Substitutions in a nanobody against a DUF35 protein

The target is a DUF35 domain-containing protein from Mycobacteriales: MNPPFDPTVLRIEGETVVLRGSECIGCTALLFPARAVCARCGEQTRDCLLPTTGVVRTWCGMSIPLPGVASPANIARVELAPSLIVQGVLDGEADIGDRVVLVPTLIAAGQEAYTGYGFTRSDHE

The starting nanobody, numbered sequentially rather than by an antibody scheme: DVQLQESGGGSVQAGGSLTLSCTASGLDSRYNIMGWYRQAPGKERELIATISNKGSTNYKDSVQGRFIITRDNTGDNTKSTVTLQMNRLKPEDTAVYYCNTFDLVTFDFTWGQGTRVTVSS

Backbone model:
Amino acid sequence: MNPPFDPTVLRIEGETVVLRGSECIGCTALLFPARAVCARCGEQTRDCLLPTTGVVRTWCGMSIPLPGVASPANIARVELAPSLIVQGVLDGEADIGDRVVLVPTLIAAGQEAYTGYGFTRSDHE
Amino acid sequence: DVQLQESGGGSVQAGGSLTLSCTASGLDSRYNIMGWYRQAPGKERELIATISNKGSTNYKDSVQGRFIITRDNTGDNTKSTVTLQMNRLKPEDTAVYYCNTFDLVTFDFTWGQGTRVTVSS
Repeated sequence: MNPPFDPTVLRIEGETVVLRGSECIGCTALLFPARAVCARCGEQTRDCLLPTTGVVRTWCGMSIPLPGVASPANIARVELAPSLIVQGVLDGEADIGDRVVLVPTLIAAGQEAYTGYGFTRSDHE
Repeated sequence: DVQLQESGGGSVQAGGSLTLSCTASGLDSRYNIMGWYRQAPGKERELIATISNKGSTNYKDSVQGRFIITRDNTGDNTKSTVTLQMNRLKPEDTAVYYCNTFDLVTFDFTWGQGTRVTVSS
């Protein structure tokens, strides 16, 4: 598997990926990407790995090519935890309310390739 | 807020050269791919050149070998400047050129206001 596009943002776990974020020590909010100071309450955070499943809240199709991403692409906004919305490439089809899981994606940069993240529908449960 | 400031452009005879410049601020340059799109009259906007956060480049076949994209990031990762050196320009390069940023973390996509390039025969 290609290296992460940024190892501070995601970690490769076998044949899957997990996102690196922060948890606020004060209000317990989860944040992505990781931040030293909570954007919600201003307290200190600690590094954590984020949930790997979530629910599709919205998605859209991109009619123009995105740099480094296979075209055509659908982009989903996925709720991984209460008030934690993460955008990523949607691999395959899913609808609002569907459960999805994180999957690795290809980010092409000239002659180099990196691992990014996306989502695919989890089959039932 | 990502803010893009474009400069360059104008009119040139076929065979000439132009340089476009774009400075992006309000971003994290570690997460952004930057590039140029163009839109000719009556055509759809097309991606012509990209440069990754690490400096790797990609070009559409129609500009490969003639256009050169370069990128300079500030040390604190808050600003990036990209340039597009356009050489051996042809009338079919006539278009509005848009600087763009794409954030690999937020998936935010930001356009510049566009810079007109006219190449006369």

All structures and binding effects described here are computed predictions, and none has been measured.

What do R30→N in the binder's CDR1 and V105→I in its CDR3 do to the starting design? The predicted effect is neutral, so the start remains the parent, the best design so far. Binder R30 only grazes target D6, leaving little for asparagine to lose. Binder I105 keeps valine's backbone hydrogen bond to target Y117 and its packing on V9 and F32, but no longer lies against F5 or P33.

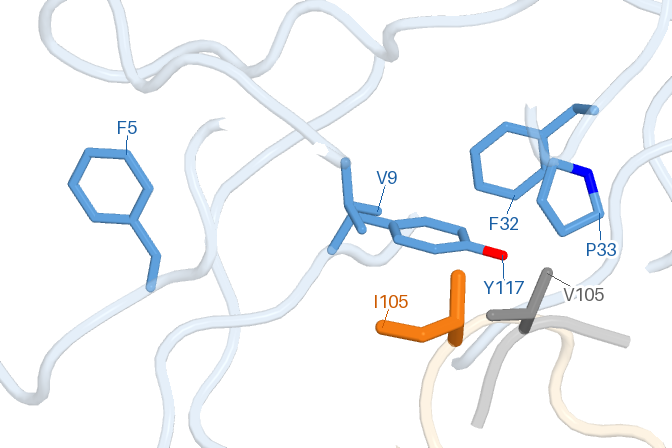
Binder V105→I with target F5, V9, F32, P33 and Y117, showing the old side chain in gray, the new in orange and target residues in blue. Each close-up shows one of several predicted models, with close polar atoms joined by dashes; the text goes by what most predictions agree on, which may be fewer bonds.

How does a mutant with L104→K and F109→Y fare? It is less likely to bind, by the model. In the parent, these CDR3 residues cover nonpolar surface: L104 meets target F5 and I107, and F109 meets target I64 and L66. The mutant cannot be placed reliably, so its contacts are unknown, but a charged lysine probably suits leucine's greasy surroundings poorly.

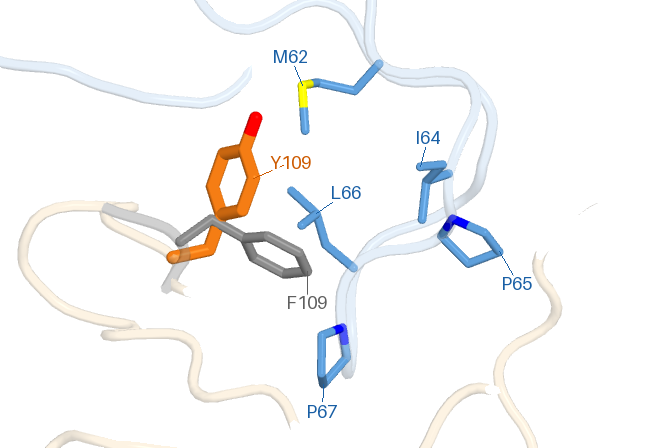
Binder F109→Y with target M62, I64, P65, L66 and P67.

What about R30→K with N58→E? The pair is computed to be favorable and is carried forward. Both original residues only brush the target. Now binder K30 forms a salt bridge with target D6, and E58 in CDR2 hydrogen-bonds to the backbone of target G110. Binder Y31 also gains packing on target F5 and Y114 and a bond to the D6 backbone. Either substitution could be responsible.

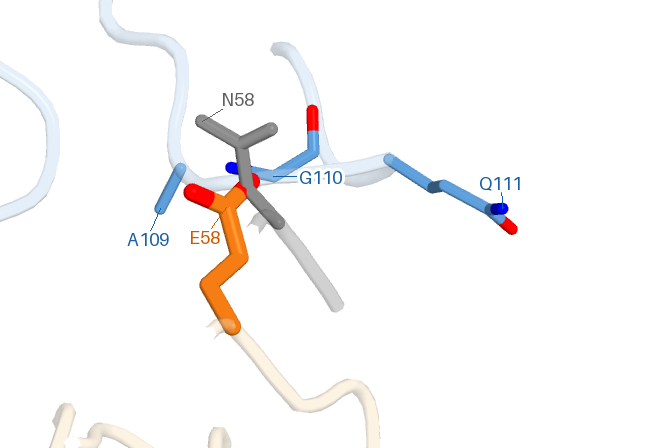
Binder N58→E with target A109, G110 and Q111.

How does the new parent take I33→Y and K54→V? The predicted effect is strongly negative. Binder Y33 keeps isoleucine's contact with target P67 but not A109, and V54 gives up lysine's packing on target E112. The salt bridge to target D6 also disappears. Removing a positive side chain beside a glutamate may contribute.

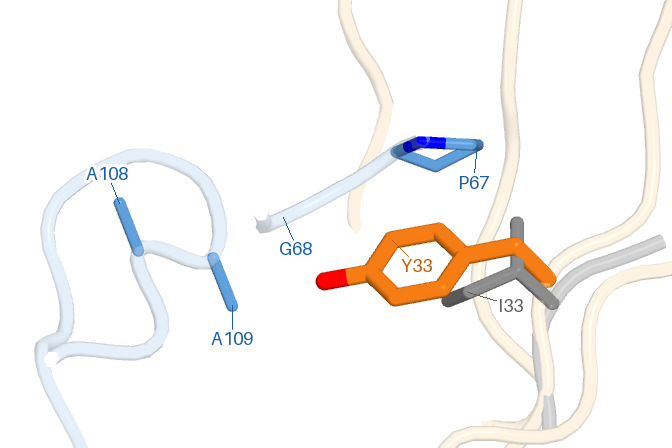
Binder I33→Y with target P67, G68, A108 and A109.

What if one ring loses a hydroxyl and another gains one, through Y31→F and F109→Y? This is computed to be unfavorable. Binder F31 still touches target F5 but loses Y114 and the bond to the D6 backbone, suggesting that the hydroxyl helps seat the ring. Binder Y109 reaches target M62, whereas this parent's F109 has no lasting contact, but that does not rescue the pair.

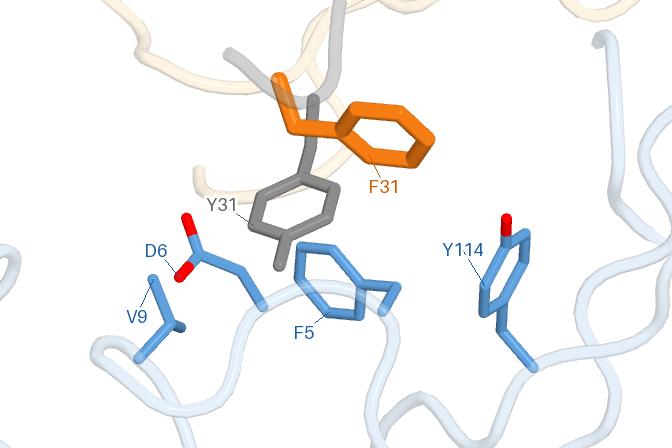
Binder Y31→F with target F5, D6, V9 and Y114.

What follows from D28→V and I33→V in CDR1? By the model, binding becomes less likely. Binder V28 drops a marginal contact with target R35, and the shorter V33 reaches target P67 but not A109. Binder K30 and Y31 also lose their bonds to target D6, so the loop may sit less well as a whole.

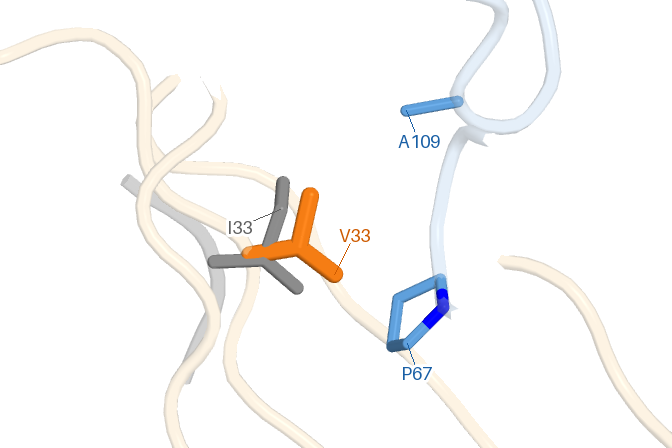
Binder I33→V with target P67 and A109.

And E58→Y together with D108→A? This mutant is computed to be strongly unfavorable. Binder Y58 merely skims target G110, where glutamate bonds to the backbone, and A108 loses aspartate's hydrogen bond to target Q87. The salt bridge to target D6 goes too. Losing polar anchors across several loops is a plausible cause.

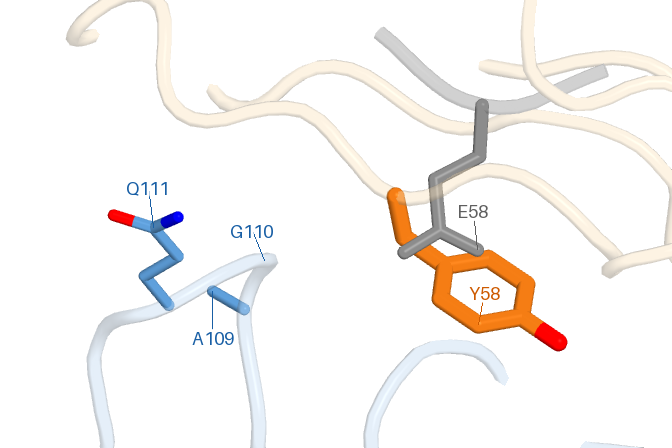
Binder E58→Y with target A109, G110 and Q111.

What happens with K30→R and Y31→V? The predicted effect is negative. Binder R30 keeps the positive charge but not lysine's salt bridge to target D6. Binder V31 scarcely reaches target F5 and D6 and loses Y114, so it seems too small to cover the surface that tyrosine spans.

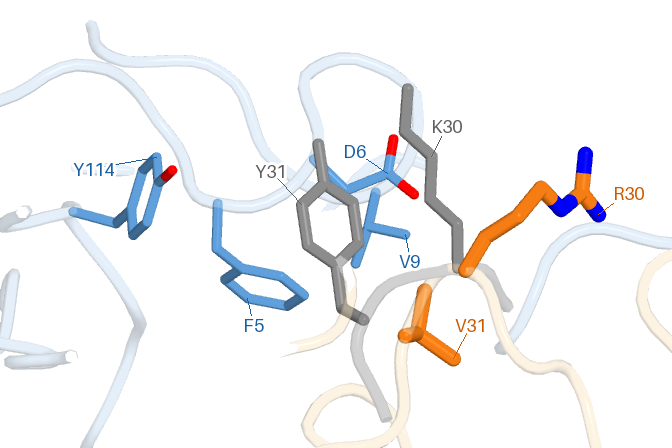
Binder Y31→V and K30→R with target F5, D6, V9 and Y114.

How do K30→N and F107→T compare with the parent? The mutant is about as likely to bind, by the model, and the parent stays. Binder N30 forfeits the salt bridge to target D6. Binder T107 loses the ring's packing on target V69, V89 and I107, but adds hydrogen bonds to Y117 and the Q87 backbone. These polar gains may offset the losses.

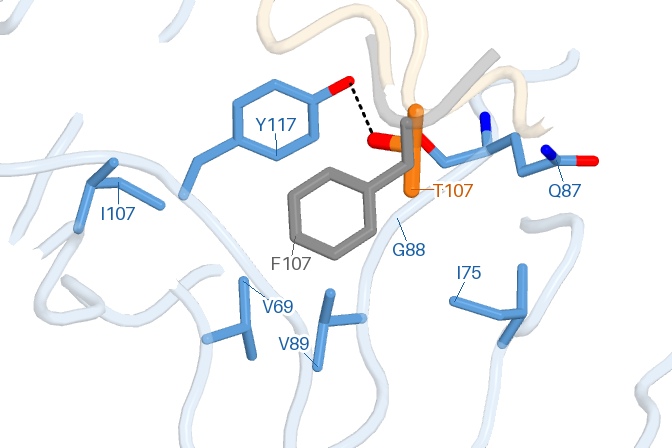
Binder F107→T with target V69, I75, Q87, G88, V89, I107 and Y117.

What comes of Y31→R with D108→L? Binding is much less likely, by the model, and no dependable pose emerges. The parent's Y31 rests on target F5, D6 and Y114, while its D108 hydrogen-bonds to target Q87. Arginine lacks the ring and leucine the polar tip, so either could be at fault.

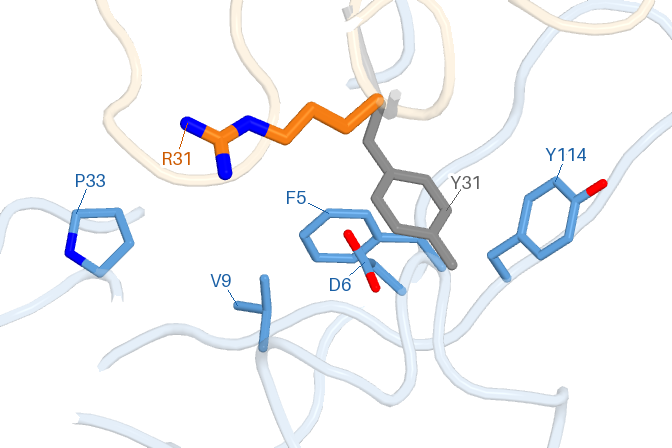
Binder Y31→R with target F5, D6, V9, P33 and Y114.

What if I33→Y is paired with F107→L? The predicted effect is positive, and this mutant becomes the parent. Binder Y33 now lies against target L66, A109 and E112 and hydrogen-bonds to the backbones of A109, Q111 and E112, which isoleucine's side chain cannot do. Binder L107 sheds most of the ring's packing but keeps target G88 and its backbone bond to Q87. Since I33→Y fares badly alongside K54→V, its value appears to depend on context.

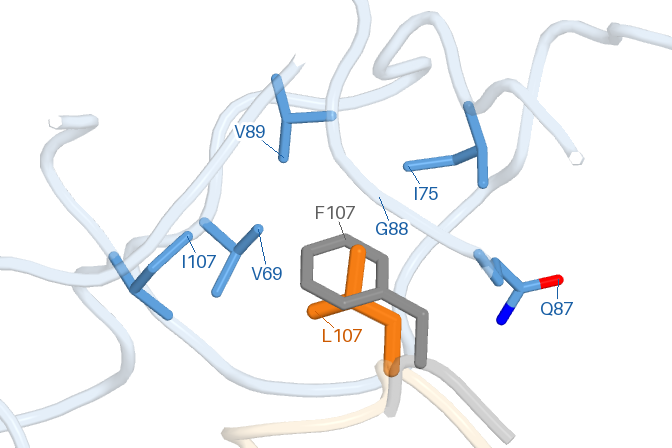
Binder F107→L with target V69, I75, Q87, G88, V89 and I107.

How does this parent respond to L104→F and L107→I? The pair is computed to be highly unfavorable. Binder I107 adds packing on target I75, Q87 and Y117, but binder F104 loses target F5. Binder Y31, Y33 and S56 also lose hydrogen bonds to target D6, A109 and E112, respectively. The reshaped CDR3 may disturb the neighboring loops.

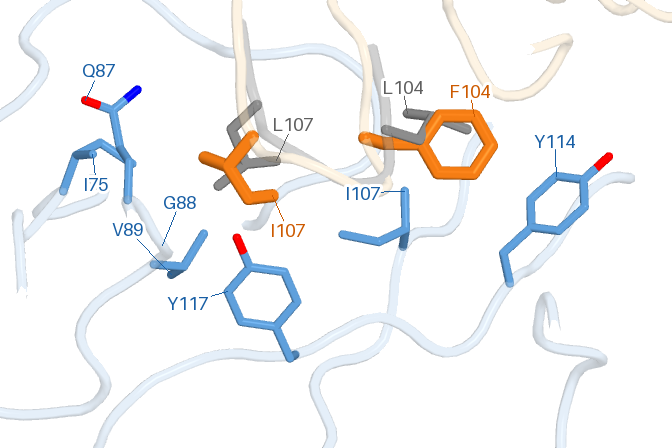
Binder L107→I and L104→F with target I75, Q87, G88, V89, I107, Y114 and Y117.

What about adjacent asparagines, from L107→N and D108→N? This mutant is far more likely to bind, by the model, and takes over as parent. Binder N107 keeps the backbone bond to target Q87, packs against Q87, G88 and Y117, and adds a hydrogen bond to the V89 backbone. A small amide plausibly suits this strand's available backbone groups. Binder N108 still bonds to target Q87, now without a charge. The pose also shifts, with binder Y33 gaining target G68 and I107 and binder D28 losing a salt bridge to target R35, so no single contact can take the credit.

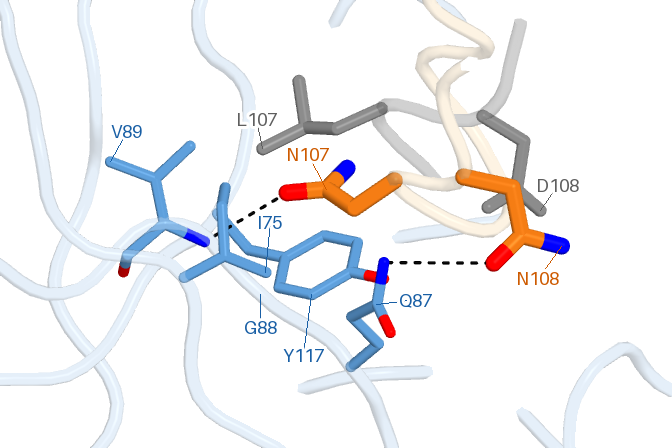
Binder L107→N and D108→N with target I75, Q87, G88, V89 and Y117.

Where do Y33→G and S56→R lead? The predicted effect is sharply negative, and the mutant has no trustworthy pose. In the parent, both residues hydrogen-bond to target E112, and Y33 covers target P67, G68 and I107. Glycine presumably leaves a gap, while arginine may be too long for serine's place.

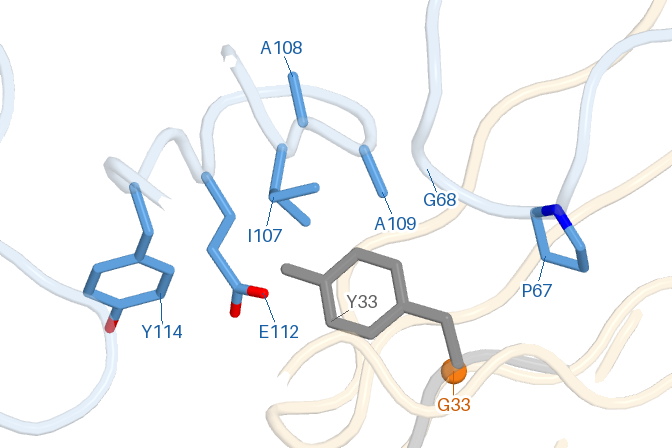
Binder Y33→G, laid onto the parent's pose, with target P67, G68, I107, A108, A109, E112 and Y114.

What do the rings of S56→F and L104→F bring? They are computed to be very unfavorable together. Binder F56 still lies on target A109 and E112 but loses serine's hydrogen bond to E112, and binder Y33 loses its own bond there. Binder F104 meets target F5 and I107 just as leucine does. The lost bonds may explain the result, although both mutants carrying L104→F do badly.

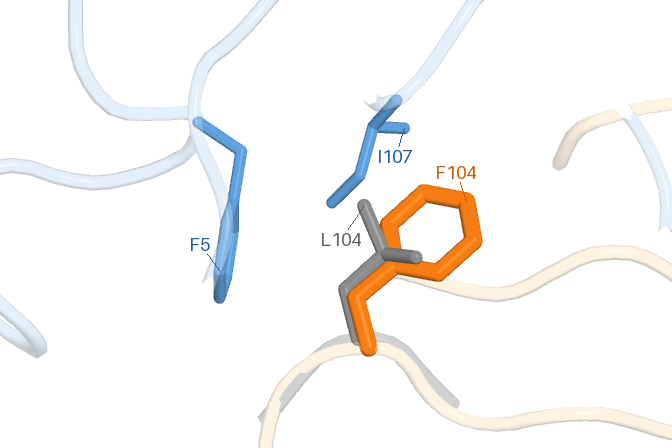
Binder L104→F with target F5 and I107.

How does Y31→R fare alongside T57→P? The model makes binding far less likely. Binder R31 keeps target F5 and replaces tyrosine's hydrogen bond to D6 with a salt bridge. However, binder P57 loses threonine's backbone-to-backbone bond with target G110, perhaps because proline has no amide hydrogen and restricts the chain. Binder Y33 and S52 also lose their bonds to target E112.

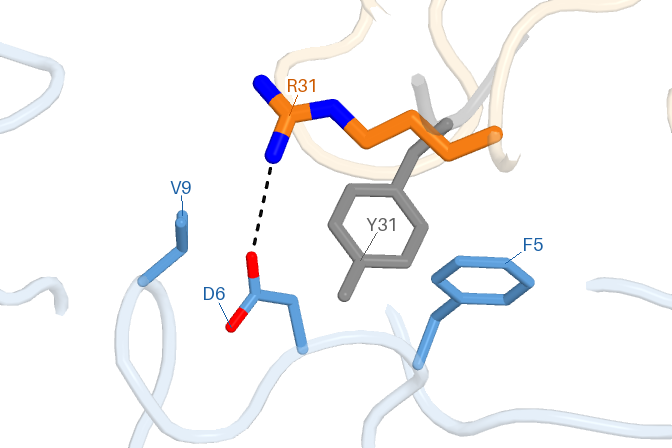
Binder Y31→R with target F5, V9 and D6.

What is the effect of M34→I with V105→D? It is predicted to be strongly negative, and the mutant's placement is too uncertain to give contacts. The parent's M34 hardly reaches target P67, whereas its V105 nestles among target F5, V9 and P33. Burying a carboxylate in that nonpolar patch seems the likelier problem.

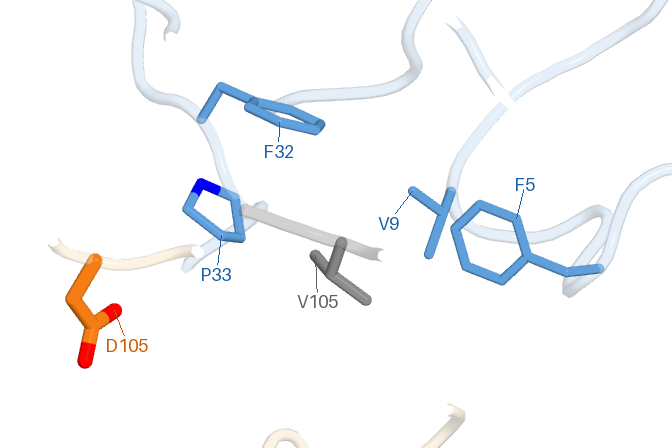
Binder V105→D, laid onto the parent's pose, with target F5, V9, F32 and P33.

The best design overall carries R30→K, I33→Y, N58→E, F107→N and D108→N. By the model, it is far more likely to bind than the start, and its interface is predicted with confidence. Its sequence is: DVQLQESGGGSVQAGGSLTLSCTASGLDSKYNYMGWYRQAPGKERELIATISNKGSTEYKDSVQGRFIITRDNTGDNTKSTVTLQMNRLKPEDTAVYYCNTFDLVTNNFTWGQGTRVTVSS

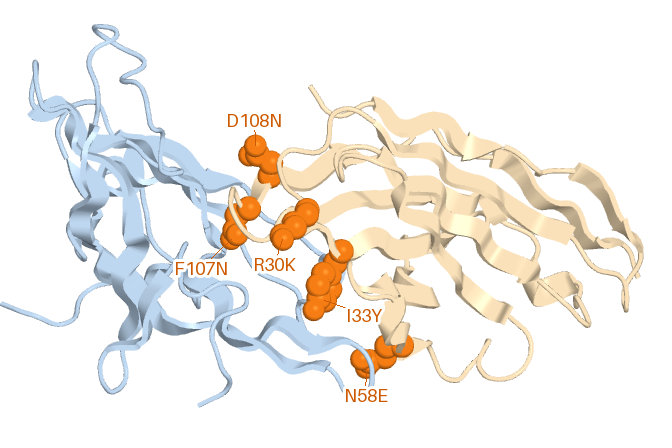
The whole final complex, with the target in pale blue, the binder in pale orange and side chains that differ from the start as orange spheres.

What does this target want from a binder? Because the substitutions come in pairs, preferences at single positions are inferences. In CDR3, the predictions favor moderately sized aliphatic residues at binder 104 and 105, against target F5, V9, P33 and I107. They favor asparagines at binder 107 and 108, hydrogen-bonding to the target strand from Q87 to V89. Binder Y37, F102, F109 and W111 provide aromatic cover for the target loop from M62 to V69.

In CDR1, the predictions favor tyrosines that both pack and hydrogen-bond: Y31 at target F5 and D6, and, given suitable neighbors, Y33 between target P67 and E112. In CDR2, they favor polar S52, K54 and S56 around target E112, with T57 and E58 bonding to the backbone of target G110. Binder K30 is retained, but its salt bridge is absent from the final interface.

The predictions argue against charges at binder 104 and 105, bulky replacements at 56 and 104, proline at 57, shrinking 31 or 33, and nonpolar residues at 54 or 108. Extra packing or a new salt bridge does not, in the model, reliably repay the loss of hydrogen bonds around target D6, G110 and E112.